The target is an Archease domain-containing protein from Deferribacter.

Target sequence: MEKKFEIVDTTADVGLKVYGKDREEFIKNLLESFYYLCFDKKIENIEDIADKKGYLIEDFDVFVYELLKDLIFYLYAKRVIFRLVELVNSKAVFSLFKSNEDIEIEIKAITKHNFYVLEKDNLIEGNFIFDV

Starting minibinder sequence: SLNFHARSGDKTLDLTLEQDENDPDFYYVDAPLDDKGSEVIFWIRPEEDGRAEFGVFIDTSSGAGWVSVRAPESRADAAFSALFAIALKILAAN

In silico complex, binder last:
Amino acid sequence: MEKKFEIVDTTADVGLKVYGKDREEFIKNLLESFYYLCFDKKIENIEDIADKKGYLIEDFDVFVYELLKDLIFYLYAKRVIFRLVELVNSKAVFSLFKSNEDIEIEIKAITKHNFYVLEKDNLIEGNFIFDV
Amino acid sequence: SLNFHARSGDKTLDLTLEQDENDPDFYYVDAPLDDKGSEVIFWIRPEEDGRAEFGVFIDTSSGAGWVSVRAPESRADAAFSALFAIALKILAAN
């Protein structure tokens, strides 16, 4: 019997695991990996828009979720990317840049399912699942 | 500011979108739709050809994500009505 067609589920999840020896390194690696996933390259064609966004860090895992949520909204709605300026006294400050690079992979969502950030013994590990 | 009217069944929403302070071509509003602290942001990005990108970003207890559609600016109320319906469905399934 010859098959005429098949409906295929094209929804895909993409997992990302990020490491750092401390919070500053972890945040830098998080930004690098997130944008590498989105652009499939290191981004270079950017324009400083002379604006900043700050976060007060209470629970680090809560901060990381809020950061990733904002990374998605700012990139896909506003074409804006983040670079870490400083992490001092539980405050993280990011500078904002306009991206002129083509987005290769559209990250549609981040799920709280299987979301974690674990800090211990000079290792921070984050686990994130995105819908694309 | 830009003003639009969205409808989904018996529910309506008046949207007043404000111009972004850094991007004159981007307008948005935070329009919470429930009392659970969910974040809902509607936006429009006008394009030079009389079309625009319309979107909604939603943050719930299950996660956060976005949906968008491109349409003529003249169809803005219809576009936001579709996005409003999607947002309501996502919030209800929260």

All structures and binding outcomes here are computed predictions, not measurements.

## Candidate 1

Problem: How does a binder carrying W43F, S61W and W66E compare with the starting design in predicted affinity?

Solution: It falls far short, with no reliable pose. Originally, binder W43 rests on target F73 and A77, W66 lies against target Y76, E106 and K108, and S61 only grazes the target. Replacing W66's broad ring with an acid near E106 is a plausible cause, though not an isolated one. The starting design remains the current lead.

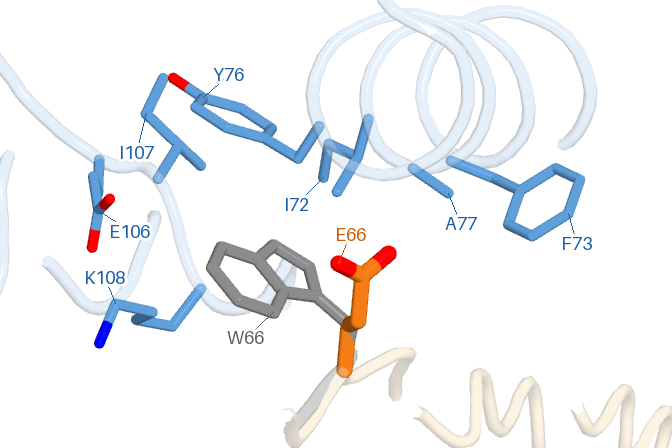
W66E laid onto the earlier design's pose near target Y76, E106 and K108, with the old side chain gray, the new orange and target residues blue. Each close-up shows one of several predicted models, with close polar atoms joined by dashes; the text follows the consensus of the predictions, so the two can differ.

## Candidate 2

Problem: Is the E21D, F57L variant expected to keep, gain or lose binding?

Solution: It is likely to lose a great deal, and cannot be placed with confidence. E21D retains a negative charge that sat near target D51. F57L removes a ring lying against target K69 and F73, a surface leucine may cover less well.

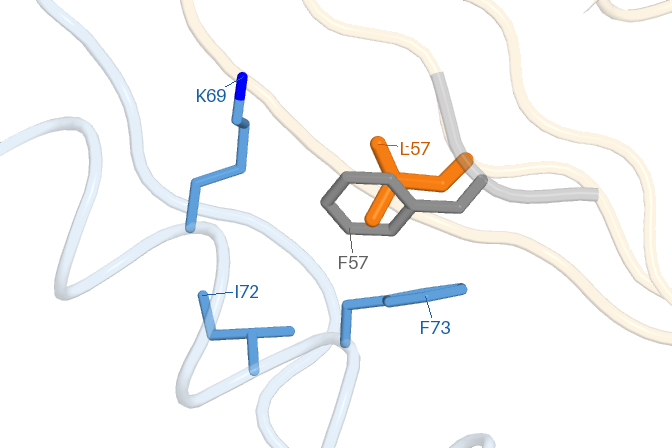
F57L beside target K69, I72 and F73.

## Candidate 3

Problem: Is complex formation favored or disfavored by G65Q and W66D?

Solution: Strongly disfavored in the prediction, which leaves the pose uncertain. Binder G65 only brushes target K108 and A109, whereas W66 makes broad contact. A second large setback with an acid at 66 suggests the ring matters, although glutamine could contribute.

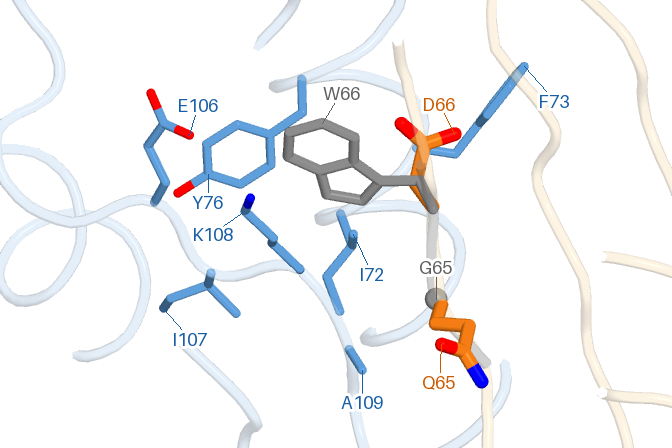
W66D and G65Q near target Y76, E106, K108 and A109.

## Candidate 4

Problem: Do S61G, S62M and A64F strengthen or weaken the complex?

Solution: They are predicted to weaken it, and no dependable pose emerges. In the current lead, binder S62 and A64 form backbone hydrogen bonds with target K112 and I110, respectively. A64 also sits against target K69, so a bulky phenylalanine might push the backbones apart.

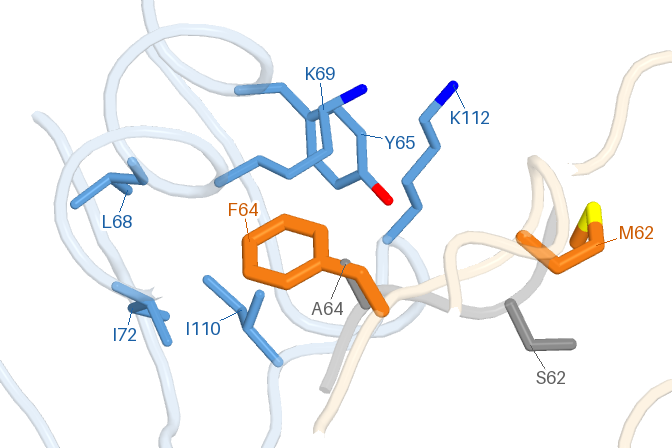
A64F and S62M near target K69, I110 and K112.

## Candidate 5

Problem: With E21K and S62L, would the complex be more or less stable?

Solution: More stable, as modelled. Binder E21 placed a negative charge near target D51, whereas K21 forms a salt bridge with it. L62 keeps the backbone bond to target K112, making the charge reversal the likelier explanation. Both mutations enter the current lead.

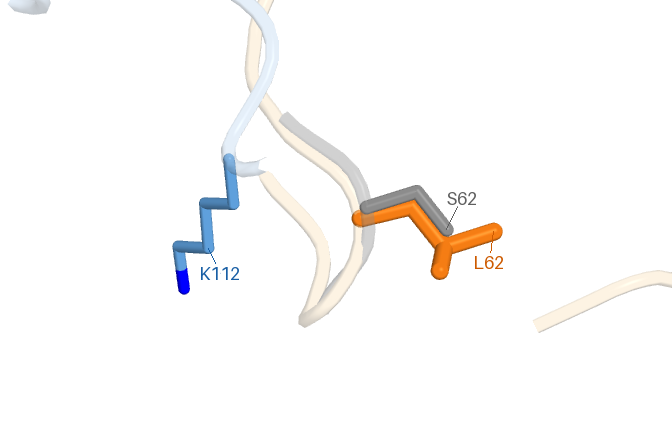
S62L beside target K112.

## Candidate 6

Problem: Does the D30P, D59E, L62T variant bind more tightly or more loosely than the current lead?

Solution: More loosely, by prediction. Binder E59 keeps the salt bridge to target K69, T62 keeps its backbone bond, and position 30 makes no lasting contact. Binder R45 gains a hydrogen bond to target K78, but binder T60 and A64 lose theirs to target K112 and Y65, perhaps a net cost.

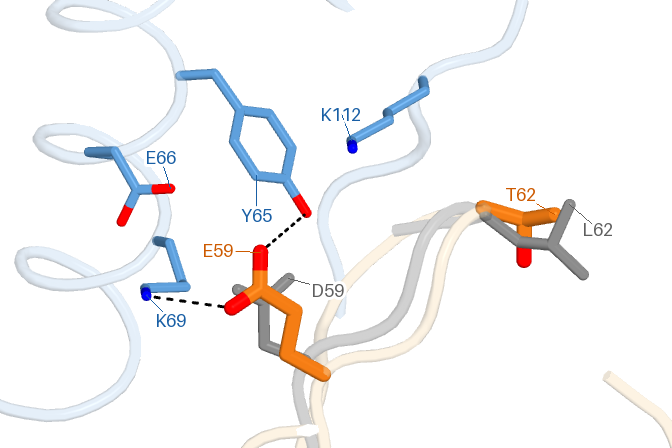
D59E and L62T near target Y65, E66, K69 and K112.

## Candidate 7

Problem: How does the I58V, S61A, L62T variant compare with the current lead?

Solution: Its predicted affinity is a close match, and it is not adopted. Binder positions 58 and 61 have little or no contact, and 62 bonds to target K112 through its backbone, which may explain the tolerance. Binder D59 and A64 lose contacts with target K69 without evident cost.

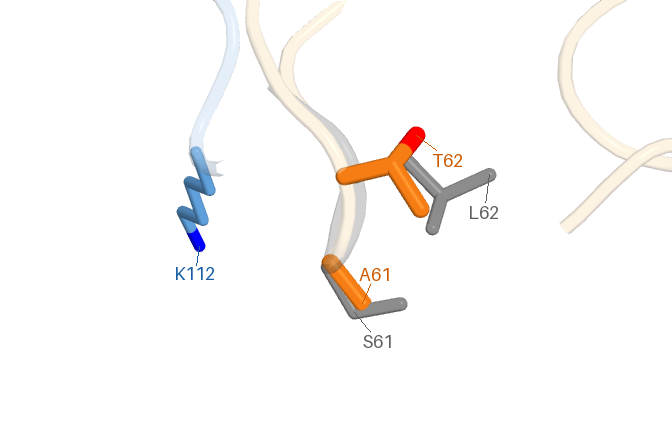
L62T and S61A beside target K112.

## Candidate 8

Problem: Should we expect D59E with L62T to keep, gain or lose binding?

Solution: A loss is expected. Binder E59 still pairs with target K69 but gives up aspartate's hydrogen bond and packing with target Y65, so the longer acid may fit less well here. A hydrogen bond to target K112 also shifts from binder T60 to S61.

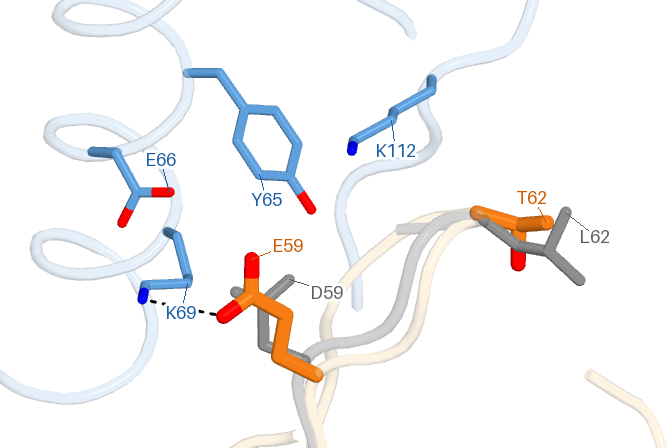
D59E and L62T with target Y65, K69 and K112.

## Candidate 9

Problem: Do D30P and S38N favor or disfavor complex formation?

Solution: They are predicted to disfavor it. Neither position steadily touches the target, before or after, so contacts offer no explanation. Proline lacks a backbone amide hydrogen and might disturb the binder strand containing position 30.

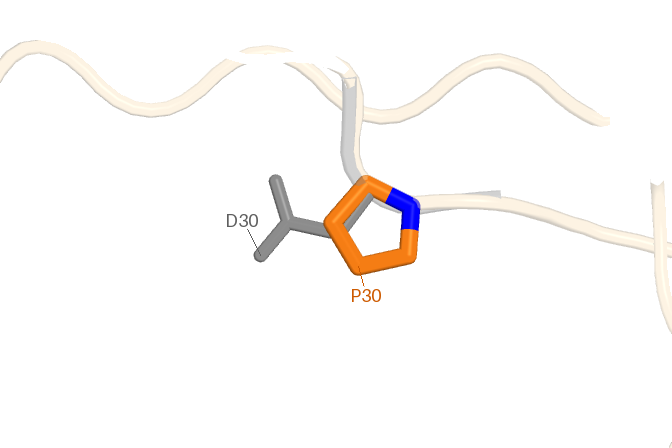
D30P, with no target residue close enough to draw.

## Candidate 10

Problem: Is the complex strengthened or weakened by D59Q and G63N?

Solution: Greatly weakened in the model, with no trustworthy pose. Neutral glutamine cannot preserve binder D59's salt bridge to target K69. Binder G63 skims target Y65 and I110 through K112, where a side chain may not fit. Either change could be responsible.

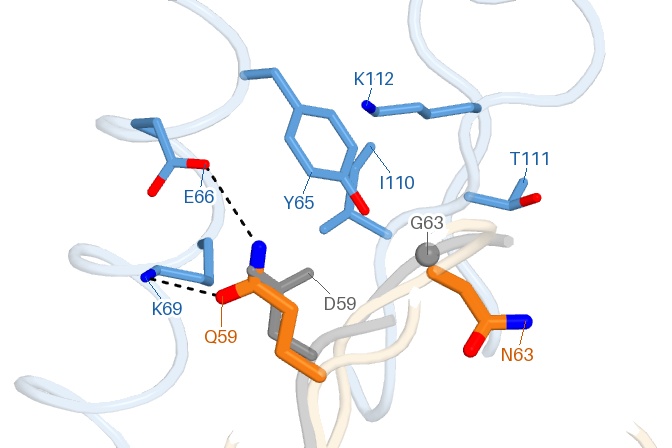
D59Q and G63N near target Y65, K69, I110 and K112.

## Candidate 11

Problem: Would Y28L and R70K make the complex more or less stable?

Solution: About equally stable, as computed, so neither is kept. Binder Y28 grazes target K78, while L28 settles against target F73, a natural hydrophobic partner. Binder position 70 has no steady contact either way. A new contact need not bring a gain.

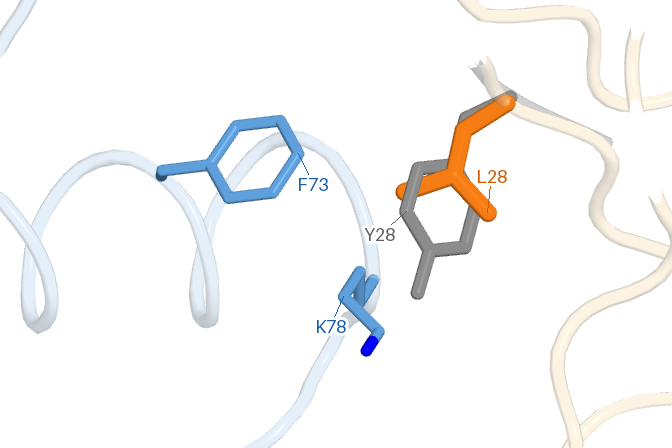
Y28L near target F73 and K78.

## Candidate 12

Problem: Is binding tighter or looser with D59E and A82E?

Solution: Predicted binding is tighter, and both mutations join the current lead. Binder E59 retains the salt bridge to target K69 but loses contact with target Y65, while position 82, in the binder's helix, makes no steady contact. Binder R45 gains a hydrogen bond and T60 and A64 each lose one, as in candidate 6, so contacts do not explain the gain. The earlier setbacks involving D59E hint that A82E or the retained L62 matters.

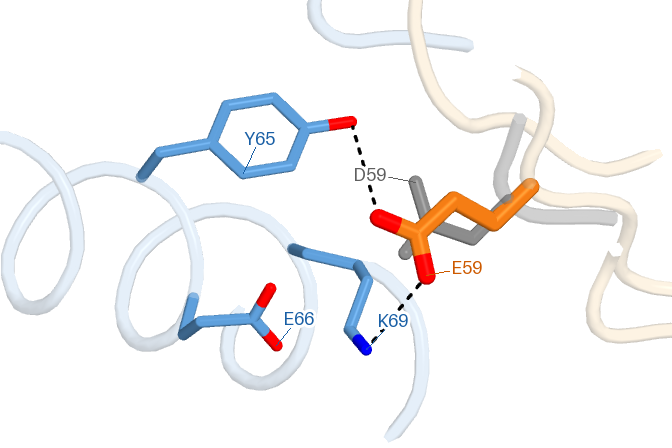
D59E beside target Y65, E66 and K69.

## Candidate 13

Problem: How does the Y28L, L62T, I90E variant fare against the current lead?

Solution: It outperforms it in predicted affinity, and all three mutations carry forward. Binder L28 again meets target F73, T62 preserves the backbone bond to target K112, and helix position 90 has no lasting contact. Y28L and L62T appeared earlier without gains, so I90E or the combination may be responsible.

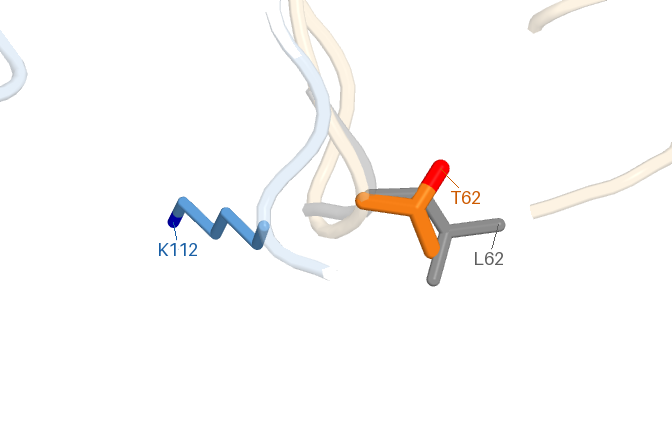
L62T beside target K112.

## Candidate 14

Problem: Is binding likely to be kept, gained or lost with N22D and F57Y?

Solution: The prediction is a loss. Binder N22 hydrogen-bonds to target D51, whereas D22 sets like charges together. Binder Y57 stays against target F73 but trades packing on target K69 for a hydrogen bond to its backbone, and binder L28 and A64 lose packing too. Repulsion and poorer fit may both contribute.

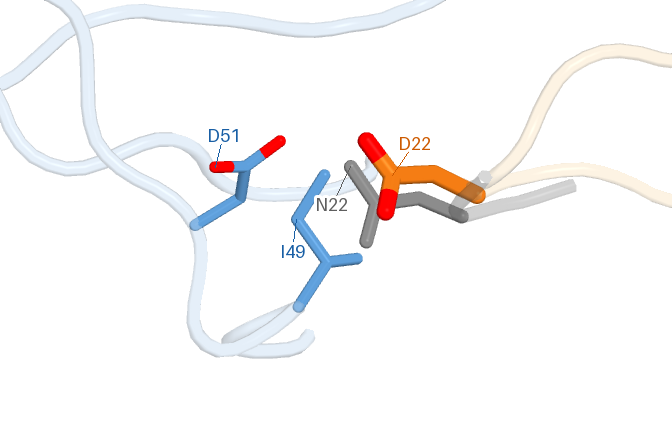
N22D beside target I49 and D51.

## Candidate 15

Problem: Is association favored or disfavored by K21F, D23L and F26R?

Solution: Disfavored, according to the model. Binder F21 forfeits the salt bridge to target D51. Binder L23 gains packing on target K78 and K98, and R26 hydrogen-bonds to the target backbone at A77 and K78. These additions apparently cannot offset losing the bridge and the contacts of binder F26 and R45 with A77.

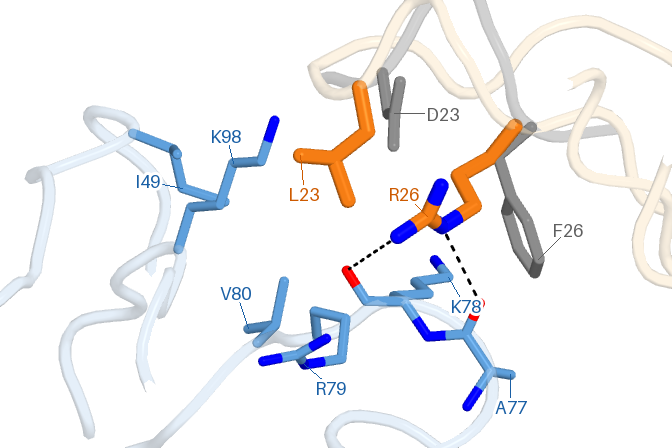
F26R and D23L near target A77, K78 and K98.

## Candidate 16

Problem: Do I41Q and F57Y strengthen or weaken the complex?

Solution: They sharply weaken the modelled complex, leaving its arrangement unresolved. Binder I41 and F57 both press against target F73 in the current lead. Candidate 14 also carried F57Y and suffered less, suggesting that polar glutamine suits this hydrophobic patch poorly.

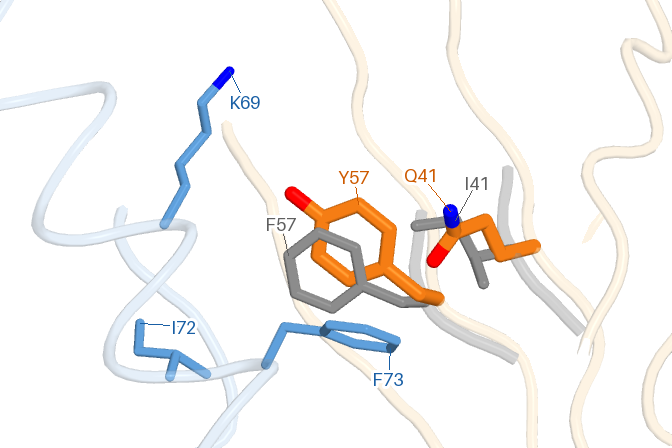
F57Y and I41Q near target K69, I72 and F73.

## Candidate 17

Problem: If E59K, T62I and A64R went into the binder, would the complex be more or less stable?

Solution: Far less stable by prediction, with no credible pose. Binder E59 and A64 both contact target K69, so two positive replacements probably turn attraction into repulsion. Arginine may also crowd the backbone pairing, while position 62 has accepted several side chains.

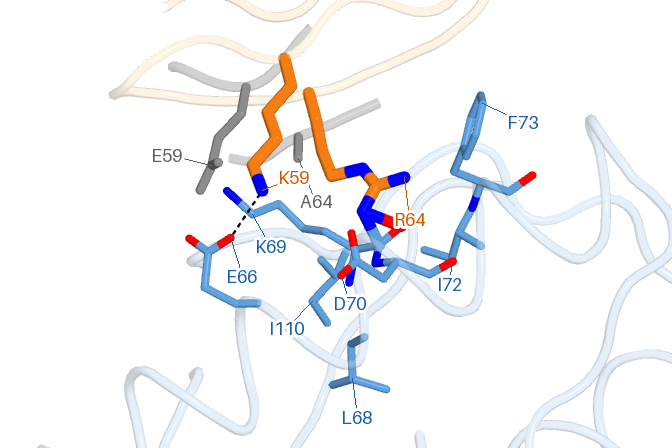
A64R and E59K near target E66, K69 and I110.

## Candidate 18

Problem: Does the N22F, E53D, A64L variant bind more tightly or more loosely?

Solution: Much more loosely, as computed, and its placement is uncertain. Binder F22 cannot supply asparagine's hydrogen bond to target D51, and L64 may be too large beside target K69 and I110. Binder E53 only brushes target R79. Every enlargement of A64 has fared poorly, though always alongside other mutations.

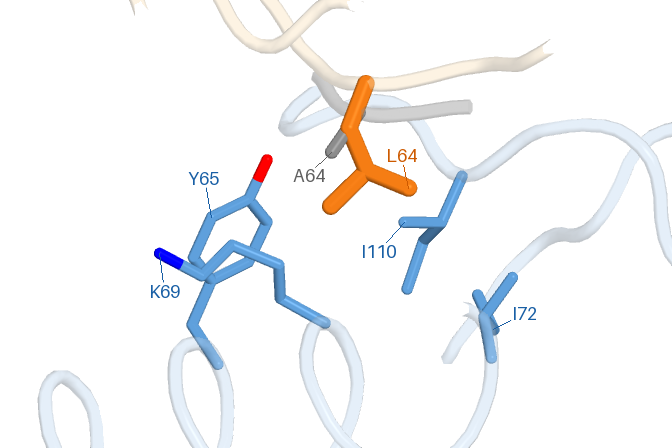
A64L among target Y65, K69, I72 and I110.

## Candidate 19

Problem: How does the S61Q, W66Y variant compare with the current lead?

Solution: It falls short in predicted affinity. Binder Y66 keeps contact with target Y76 and K108 and adds packing on I72 and I107, but loses target E106 and the hydrogen bond to I107's backbone. With binder position 61 still hardly touching the target, the loss of tryptophan's larger ring and its NH donor seems the likelier cause.

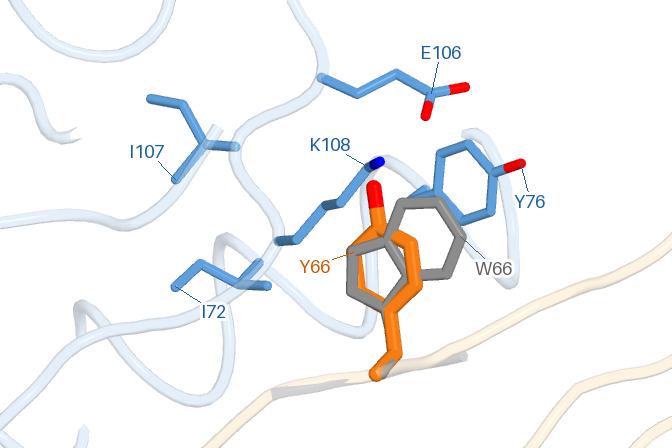
W66Y among target I72, Y76, E106, I107 and K108.

## What the target wants

The best design is candidate 13, predicted to bind far better than the start. It carries E21K, Y28L, D59E, S62T (by way of leucine), A82E and I90E.

Final sequence: SLNFHARSGDKTLDLTLEQDKNDPDFYLVDAPLDDKGSEVIFWIRPEEDGRAEFGVFIETSTGAGWVSVRAPESRADAAFSELFAIALKELAAN

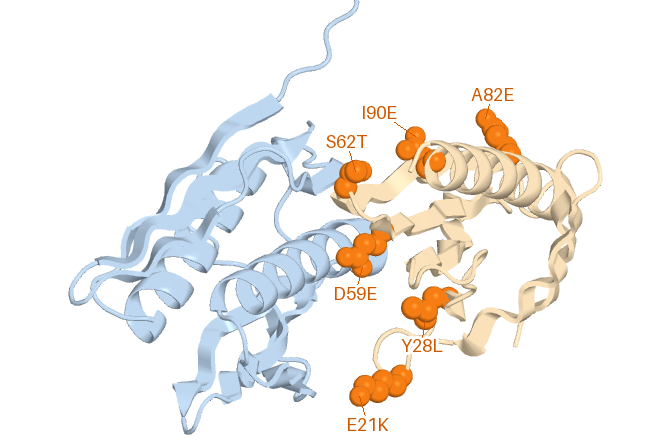
The final complex, with the target pale blue, the binder pale orange and side chains that differ from the start as orange spheres.

The predictions favor a hydrophobic binder face, with L28, I41, W43 and F57 around target F73, and F26 against target A77 and K78. They favor tryptophan at binder position 66, against target Y76, and a small residue at 64. Binder positions 62, 64 and 66 bond backbone to backbone with target K112, I110 and K108, and 62 keeps its bond as serine, leucine or threonine.

Around this core, they favor complementary polar groups: binder K21 and N22 facing target D51, binder D20 facing target K78, and acids at binder positions 39 and 59 facing target K69.

They disfavor acids at binder position 66 or near target D51, positive charges near target K69, bulk at binder position 64, a polar residue at 41, replacement of F57, and proline at 30. Because every candidate combines mutations, each of these preferences remains an inference.